# Designing a nanobody against the protease Prp

The target is the ribosomal processing cysteine protease Prp from Catenibacterium: MTHVDVVYHAGQIQSIKVEGHAGQDEYGKDLACAGISTAVVGIYNMLEAKGFMKDGNLANVESGYSYFEIFNNREDYQIILETLLKILETVEYSYEQYVKINTREV

The starting nanobody, numbered sequentially like the target, is: EVQLVESGGGLVQAGGSLRLSCAASGSTFRFNSMRWYRQAPGKQRELVASISSRGTTYYVDSVKGRFTISRDNAENTLYLQMNSLKPEDTAVYYCWDFDVKNPGVTYWGQGTQVTVSS

Predicted structure:
């Protein structure tokens, strides 16, 4: 089960954590894992290209954790992270038993 | 528990060099972006440099070209090579890390003093 935790502040994304793998032992799990992994790496690369190392934290553990946190917000960071969230929601819709997305406002 | 221990500070003449180290334990160090901050007397802590787990760096303008942040993931150690030091670089330098599993939780080392004389 892949868990996605999204934290909002003042209606904007403050952090996204993606942890665990979609159900490793079942049919369809390879598609969910591939989709999540591709999205996470692509977003990581885009944030680095936009200078995110000034304004936030990144962690990417190839075996199961990705974390994106904004300290100093910019509109482009929001668009990039909203894009990641929409991709993960698409995977959740298609592979509900392998992905769980939780959101909270702080 | 994450522990961060800075070392390598000292007294140096202007134009000199120092290399700071930060030994991290209990951390997901090799996967985390890491940062150096500094705090001069009477001032707030300020970011000096950051580095991603993949080696992408950022530097504040006042240190660009003089300081180099680096990491050794095998030894869980963060470095700051400081060249062409100026009196205005005088500060306590802090290593900074965060907790991937607990959003918002951050860790500071105790700091290492750097003093640059004219």
């Amino acid at each position: 089960m892949t868990h996605v935790d999204v934290v909002y502040h003042a209606g904007q994304i403050q952090s996204i954590k993606v942890e665990g793998h979609a159900g490793q032992d079942e049919y369809g799990k390879d598609l969910a894992c591939a989709g999540i992994s591709t999205a996470v790496v692509g977003i990581y690369n885009m944030l680095e290209a936009k200078g995110f190392m000034k304004d936030g934290n990144l962690a990417n553990v190839e075996s199961g954790y990705s974390y994106f946190e904004i300290f100093n917000n910019r509109e482009d960071y929001q668009i990039i992270l909203e894009t990641l969230l929409k991709i993960l929601e698409t995977v959740e819709y298609s592979y509900e038993q392998y992905v769980k997305i939780n959101t909270r406002e702080v | 528990e994450v522990q961060l221990v800075e070392s390598g500070g000292g007294l140096v003449q202007a134009g000199g060099s120092l290399r700071l180290s930060c030994a991290a334990s209990g951390s997901t160090f090799r996967f985390n972006s890491m940062r150096w901050y500094r705090q001069a007397p009477g001032k707030q802590r300020e970011l000096v440099a950051s580095i991603s787990s993949r080696g992408t760096t950022y530097y504040v303008d006042s240190v660009k070209g003089r300081f180099t942040i680096s990491r050794d993931n095998a030894e869980n150690t963060l470095y700051l090579q400081m060249n062409s030091l100026k009196p205005e670089d005088t500060a306590v330098y802090y290593c900074w890390d965060f907790d991937v599993k607990n959003p918002g939780v951050t860790y500071w080392g105790q700091g290492t003093q750097v003093t640059v004389s004219s």

Every structure here is modelled, and every verdict on binding is a prediction drawn from that model rather than a measurement.

## CDR2 and the CDR1 side

What happens when CDR2 takes the replacements R54→H and Y58→W? Predicted binding is much weaker than at the start. R54 lies against target Y44, hydrogen-bonds to target N45 and forms a salt bridge with target E48, while Y58 rests on target M53 and K54. The new design cannot be placed reliably. Histidine is shorter than arginine and mostly uncharged, so it may forfeit the salt bridge, though the bulkier tryptophan could also be responsible.

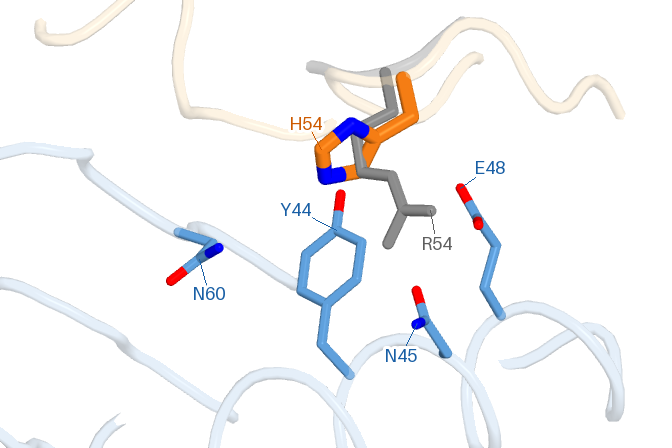
R54→H near target Y44, N45 and E48, with the old side chain gray, the new one orange and the target blue. In every panel, a dashed line is a polar contact in that particular model; the text goes by what most predictions agree on, which may be fewer bonds.

How about F31→Y and R35→E in CDR1, with S50→T in CDR2? This design scores far below the start. F31 covers target N60 and V61, R35 hydrogen-bonds to the backbone of target K54 and G56, and S50 to that of target M53. No trustworthy pose remains. Glutamate cannot donate hydrogen bonds to backbone carbonyls as arginine does, which is one plausible cause.

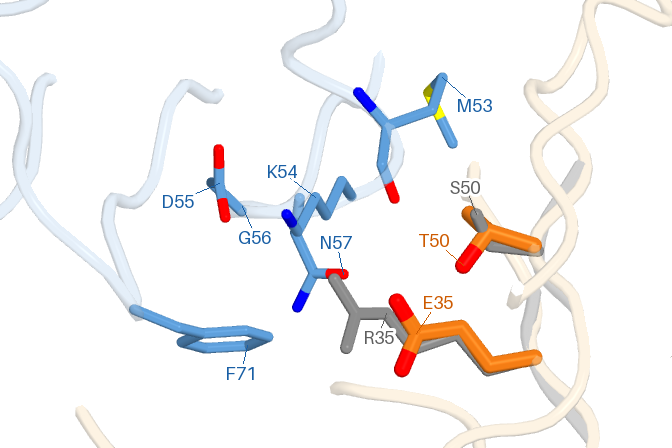
R35→E and S50→T, overlaid on the earlier pose, near target M53, K54 and G56.

And if F31→Y comes with R35→Q and I51→L? Predicted affinity falls, and the binding mode is again uncertain. I51 only grazes target M53, so it has little contact to lose. Glutamine can donate hydrogen bonds but lacks the reach and charge of R35, which may matter more.

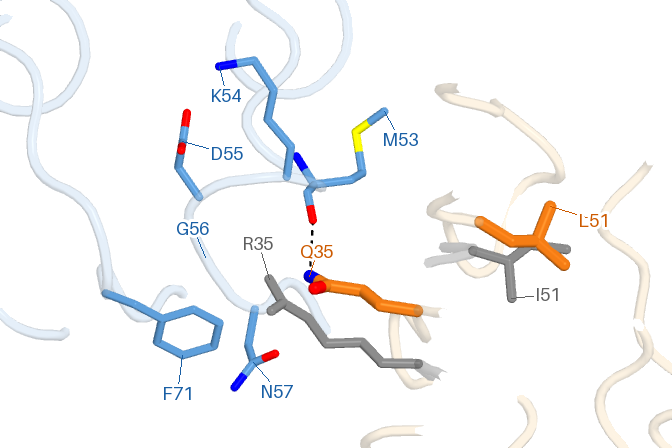
R35→Q and I51→L near target M53, K54 and G56.

What does the pair R35→W and Y58→E do? By the model, it makes the design far less likely to bind, with no dependable pose. A rigid indole probably cannot reproduce the backbone bonds of R35, and glutamate removes the ring lying over target M53 and K54.

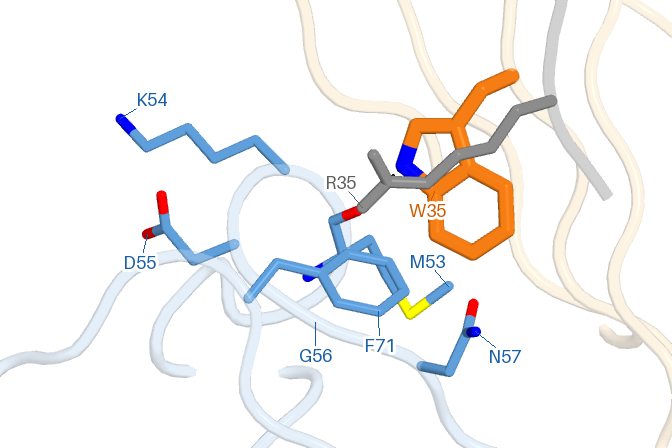
R35→W near target K54, G56 and F71.

## CDR3 and its CDR2 neighbours

What follows from W96→D and V100→L in CDR3? Predicted affinity rises sharply, and this becomes the best design so far. W96 rests on target N57 and F71, whereas D96 makes no lasting contact. V100 lies against target Y65 and Y67; the longer L100 meets A59 and Y65 and forms a backbone hydrogen bond with Y65.

Elsewhere, R35 gains a bond to target N57 and framework L47 reaches target K54, while F31, R35 and S50 each lose a bond to the target backbone. Removing the bulky tryptophan may let the nanobody settle differently, but neither replacement can be credited alone.

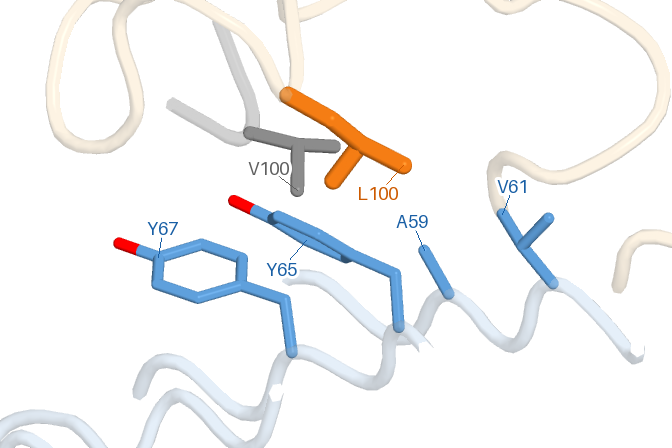
V100→L near target A59, Y65 and Y67.

With D96 and L100 carried forward, what comes of S52→I and L100→V? The design scores far below the best so far and cannot be docked with confidence. S52 hydrogen-bonds to target E48, which isoleucine's side chain cannot do. Valine also shortens the side chain facing target A59, although it is compatible with a defined pose in the starting design.

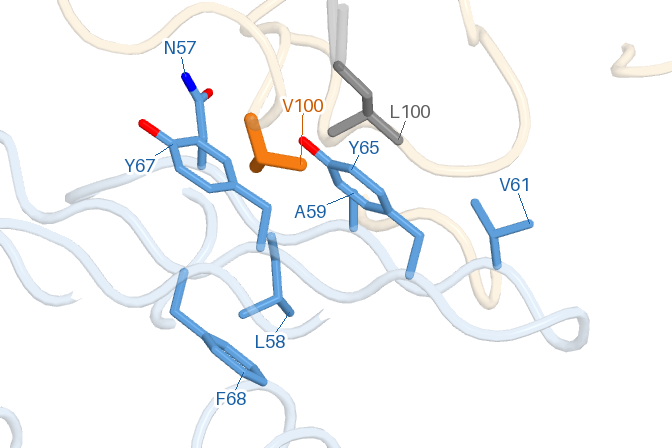
L100→V, overlaid on the earlier pose, near target A59, Y65 and Y67.

How do S52→F, Y58→I and L100→M fare? They are expected to reduce affinity greatly, leaving the pose unresolved. Phenylalanine puts a large ring where a small hydroxyl meets target E48, and methionine offers target A59 and Y65 a more flexible partner. Y58 has no stable contact in the best design so far, so its part is unclear.

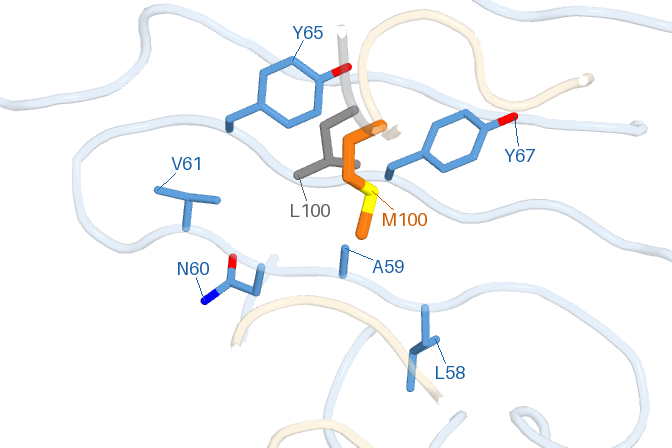
L100→M, overlaid on the earlier pose, near target A59 and Y65.

What about Y58→F in CDR2 with G104→L in CDR3? Predicted binding is far weaker, and no reliable pose emerges. The first replacement removes only a hydroxyl. The second adds a greasy side chain where G104 makes a backbone hydrogen bond with target Y67, and may disturb the loop. The contacts do not settle which matters.

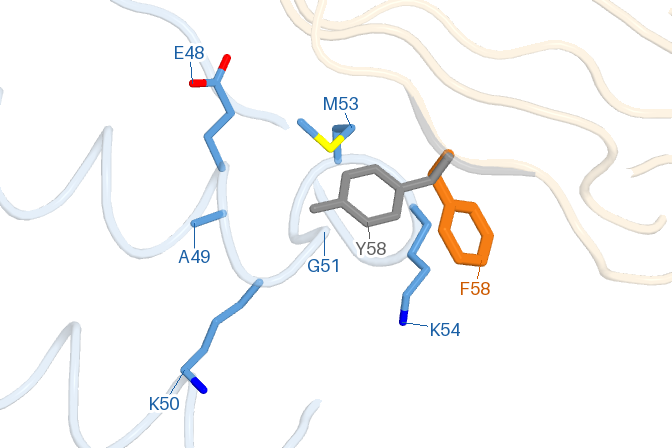
Y58→F, overlaid on the earlier pose, near target A49, G51 and M53.

## CDR2 and the target helices

Where do S50→D and Y58→L lead? Predicted affinity drops steeply, and the model finds no convincing arrangement. S50 sits against target M53 and K54. Aspartate might seem a partner for that lysine, but burying a charge beside methionine could be costly. The ring of Y58 disappears too.

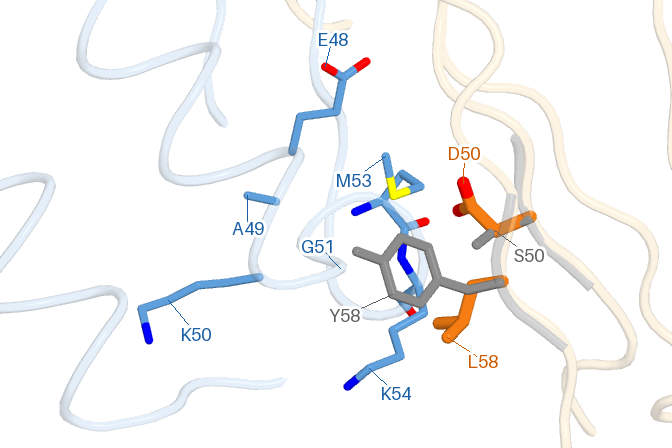
S50→D and Y58→L, overlaid on the earlier pose, near target M53 and K54.

What is the effect of S33→V with Y58→R? The design is much less likely to bind, by the model, and its placement is uncertain. S33 in CDR1 holds the backbone of target L58 through two kinds of hydrogen bond, and valine lacks the hydroxyl for one of them. Arginine may also bring positive charge near target K54.

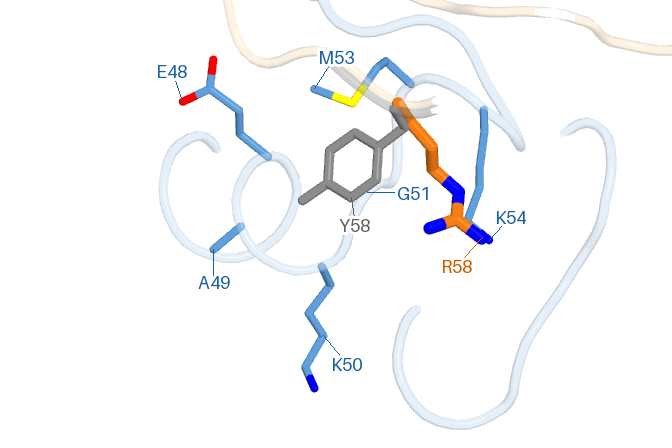
Y58→R, overlaid on the earlier pose, near target M53 and K54.

And S52→Y with T106→E? This design scores far below the best so far, without a credible pose. T106 in CDR3 only brushes target F71. Tyrosine keeps a hydroxyl at position 52, but holds it much farther out than serine does, suggesting that the site beside target E48 needs smallness as well as polarity.

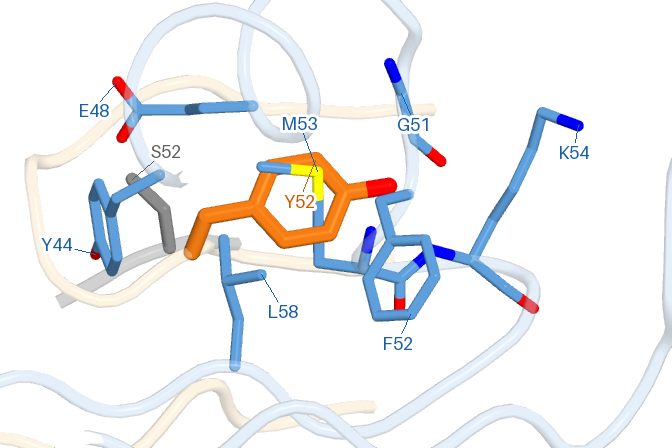
S52→Y, overlaid on the earlier pose, near target Y44, E48 and M53.

## The loops along the target strands

What happens with I51→M and L100→N? Predicted binding is weaker. Position 51 still only grazes target M53. N100 keeps the backbone bond to target Y65 and the contact with A59 and Y65, and even adds Y67. The contacts therefore do not explain the loss, though a polar amide may suit this largely nonpolar patch less well than leucine.

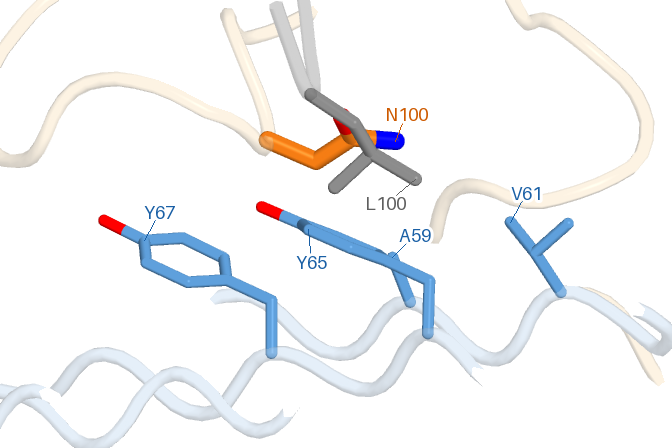
L100→N near target A59, Y65 and Y67.

What of S52→G, F98→L and L100→I together? Predicted affinity falls a long way. Glycine loses serine's hydrogen bond to target E48, and the salt bridge from R54 to E48 goes as well. F98 spans target N57, A59 and Y67, but L98 reaches only Y67, and I100 keeps target Y65 while losing A59. New contacts from CDR1 to target V61 and E62, and from S53 to target E48, apparently do not compensate.

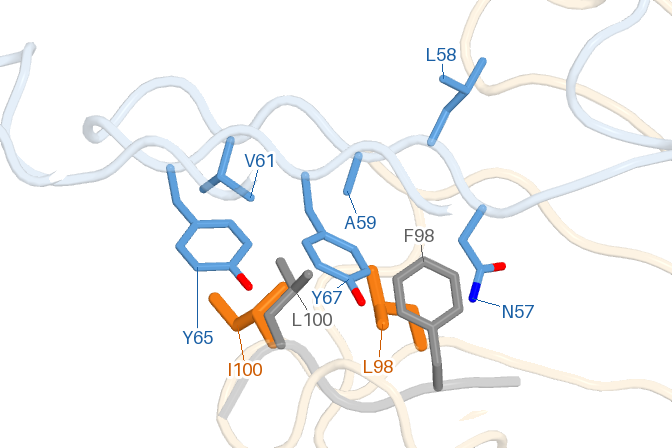
F98→L and L100→I near target N57, A59, Y65 and Y67.

How does the design respond to T28→N and S33→N in CDR1? Predicted binding is stronger, and both replacements enter the best design so far. Position 28 has no persistent contact before or after. S33 engages only target L58, whereas N33 hydrogen-bonds to target N57 and the backbone of G56 and L58, and touches M53. That wider network plausibly explains the gain, although N33 is not tested alone. Meanwhile, F98 leaves target Y67 and L100 leaves target A59.

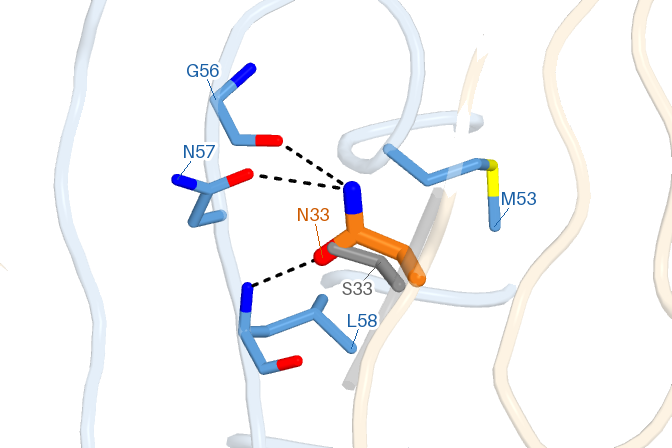
S33→N near target M53, G56, N57 and L58.

What do S50→P, K101→E and G104→K bring? They are expected to enhance affinity, and all three are carried forward. S50 now touches just target M53, and the nonpolar ring of P50 covers both M53 and K54. Neither K101 nor E101 holds a steady contact. G104 only skims target Y67 and E69, but K104 hydrogen-bonds to target Q14 and S15 and lies along E69, whose negative charge should suit it.

Y58 also gains bonds to the backbone of target A49 and G51, while N33 loses its bond to target G56 and R35 leaves target F71. The credit belongs to the combination.

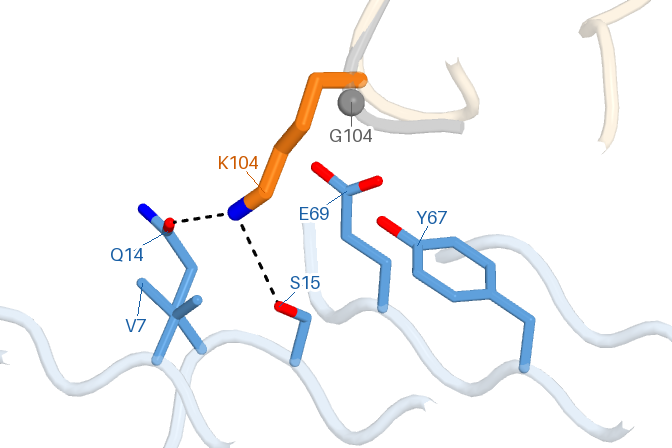
G104→K near target Q14, S15 and E69.

From there, what do F98→S and L100→M do? The design scores far below the best so far, with no well-defined pose. Serine is probably too small to replace the ring over target N57 and A59, and methionine may fit target Y65 less snugly than leucine.

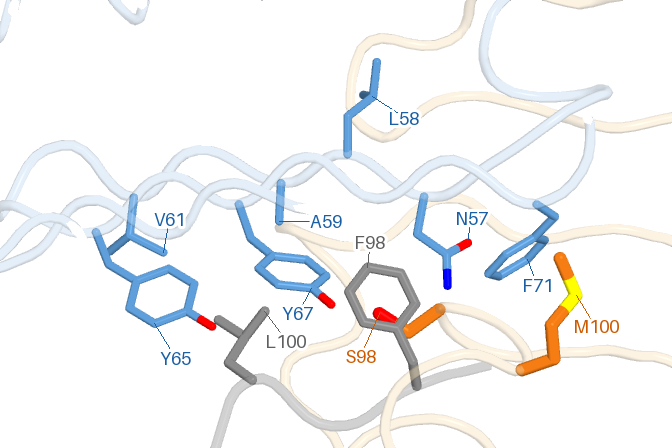
F98→S and L100→M, overlaid on the earlier pose, near target N57, A59 and Y65.

What about Y58→P with F98→W? Predicted binding is much weaker. P58 still touches target G51 and K54, but loses M53 and tyrosine's hydrogen bonds to target A49 and G51. W98 adds a bond to target N57 and contact with L58 and Y67. However, N33 loses its bond to target N57, and K104 loses target Q14 and S15 and ends up near the like-charged target R104. The larger ring may be displacing its neighbours.

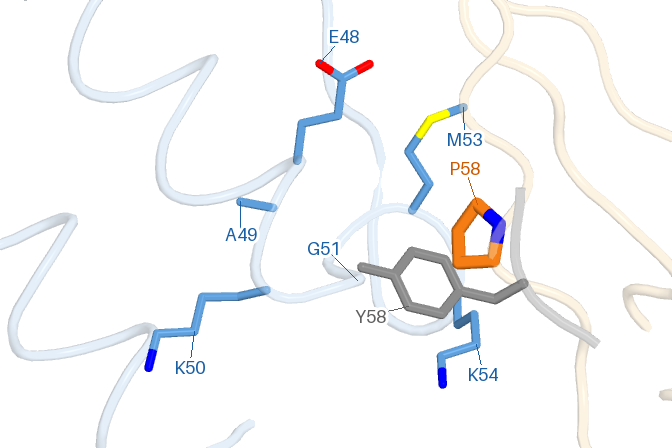
Y58→P near target A49, G51, M53 and K54.

And R35→Q with P103→Y? By the model, binding becomes far less likely, and the pose is unreliable. R35 now hydrogen-bonds to target N57 and the backbone of M53 and G56, a spread that glutamine is unlikely to match. P103 rests on target Y67, and replacing it may also loosen CDR3.

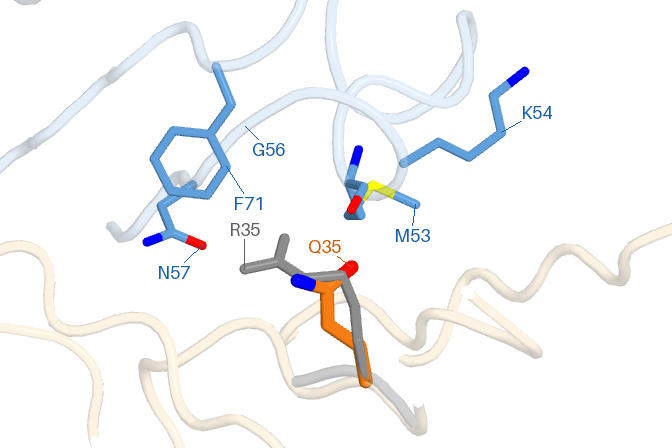
R35→Q, overlaid on the earlier pose, near target M53, G56 and N57.

## What Prp asks of a binder

The best design overall carries T28→N, S33→N, S50→P, W96→D, V100→L, K101→E and G104→K. It scores far above the start, and its interface is modelled with confidence: EVQLVESGGGLVQAGGSLRLSCAASGSNFRFNNMRWYRQAPGKQRELVAPISSRGTTYYVDSVKGRFTISRDNAENTLYLQMNSLKPEDTAVYYCDDFDLENPKVTYWGQGTQVTVSS

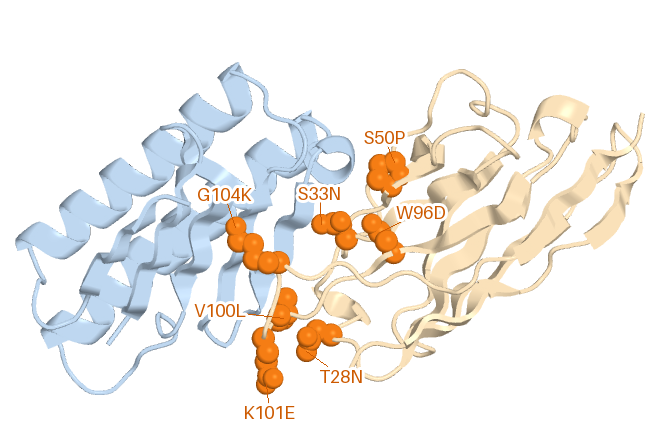
The final complex, with the target pale blue, the binder pale orange and the side chains that differ from the start as orange spheres.

Along the target helices, the predictions favor a polar cluster around E48: a small hydroxyl from binder S52, another from T56 and a positive charge from R54, with binder S53 bonding to target Y44. Beside it, binder P50 and Y58 cover target M53 and K54, and the tyrosine also bonds to the target backbone. Around target G56, N57 and L58, the favored side chains are hydrogen-bond donors, namely binder N33 and the long R35.

Along the target strands, the predictions favor phenylalanine at binder position 98 over N57 and A59, leucine at 100 against Y65, proline at 103 against Y67, and lysine at 104 reaching Q14, S15 and E69. Binder F31 covers target V61, while position 96 does not appear to need a large aromatic.

They disfavor designs that replace binder R35 or Y58, make position 52 bulky or strip its hydroxyl, or change the size of F98. Because every replacement is tested alongside others, these preferences are inferences from combinations.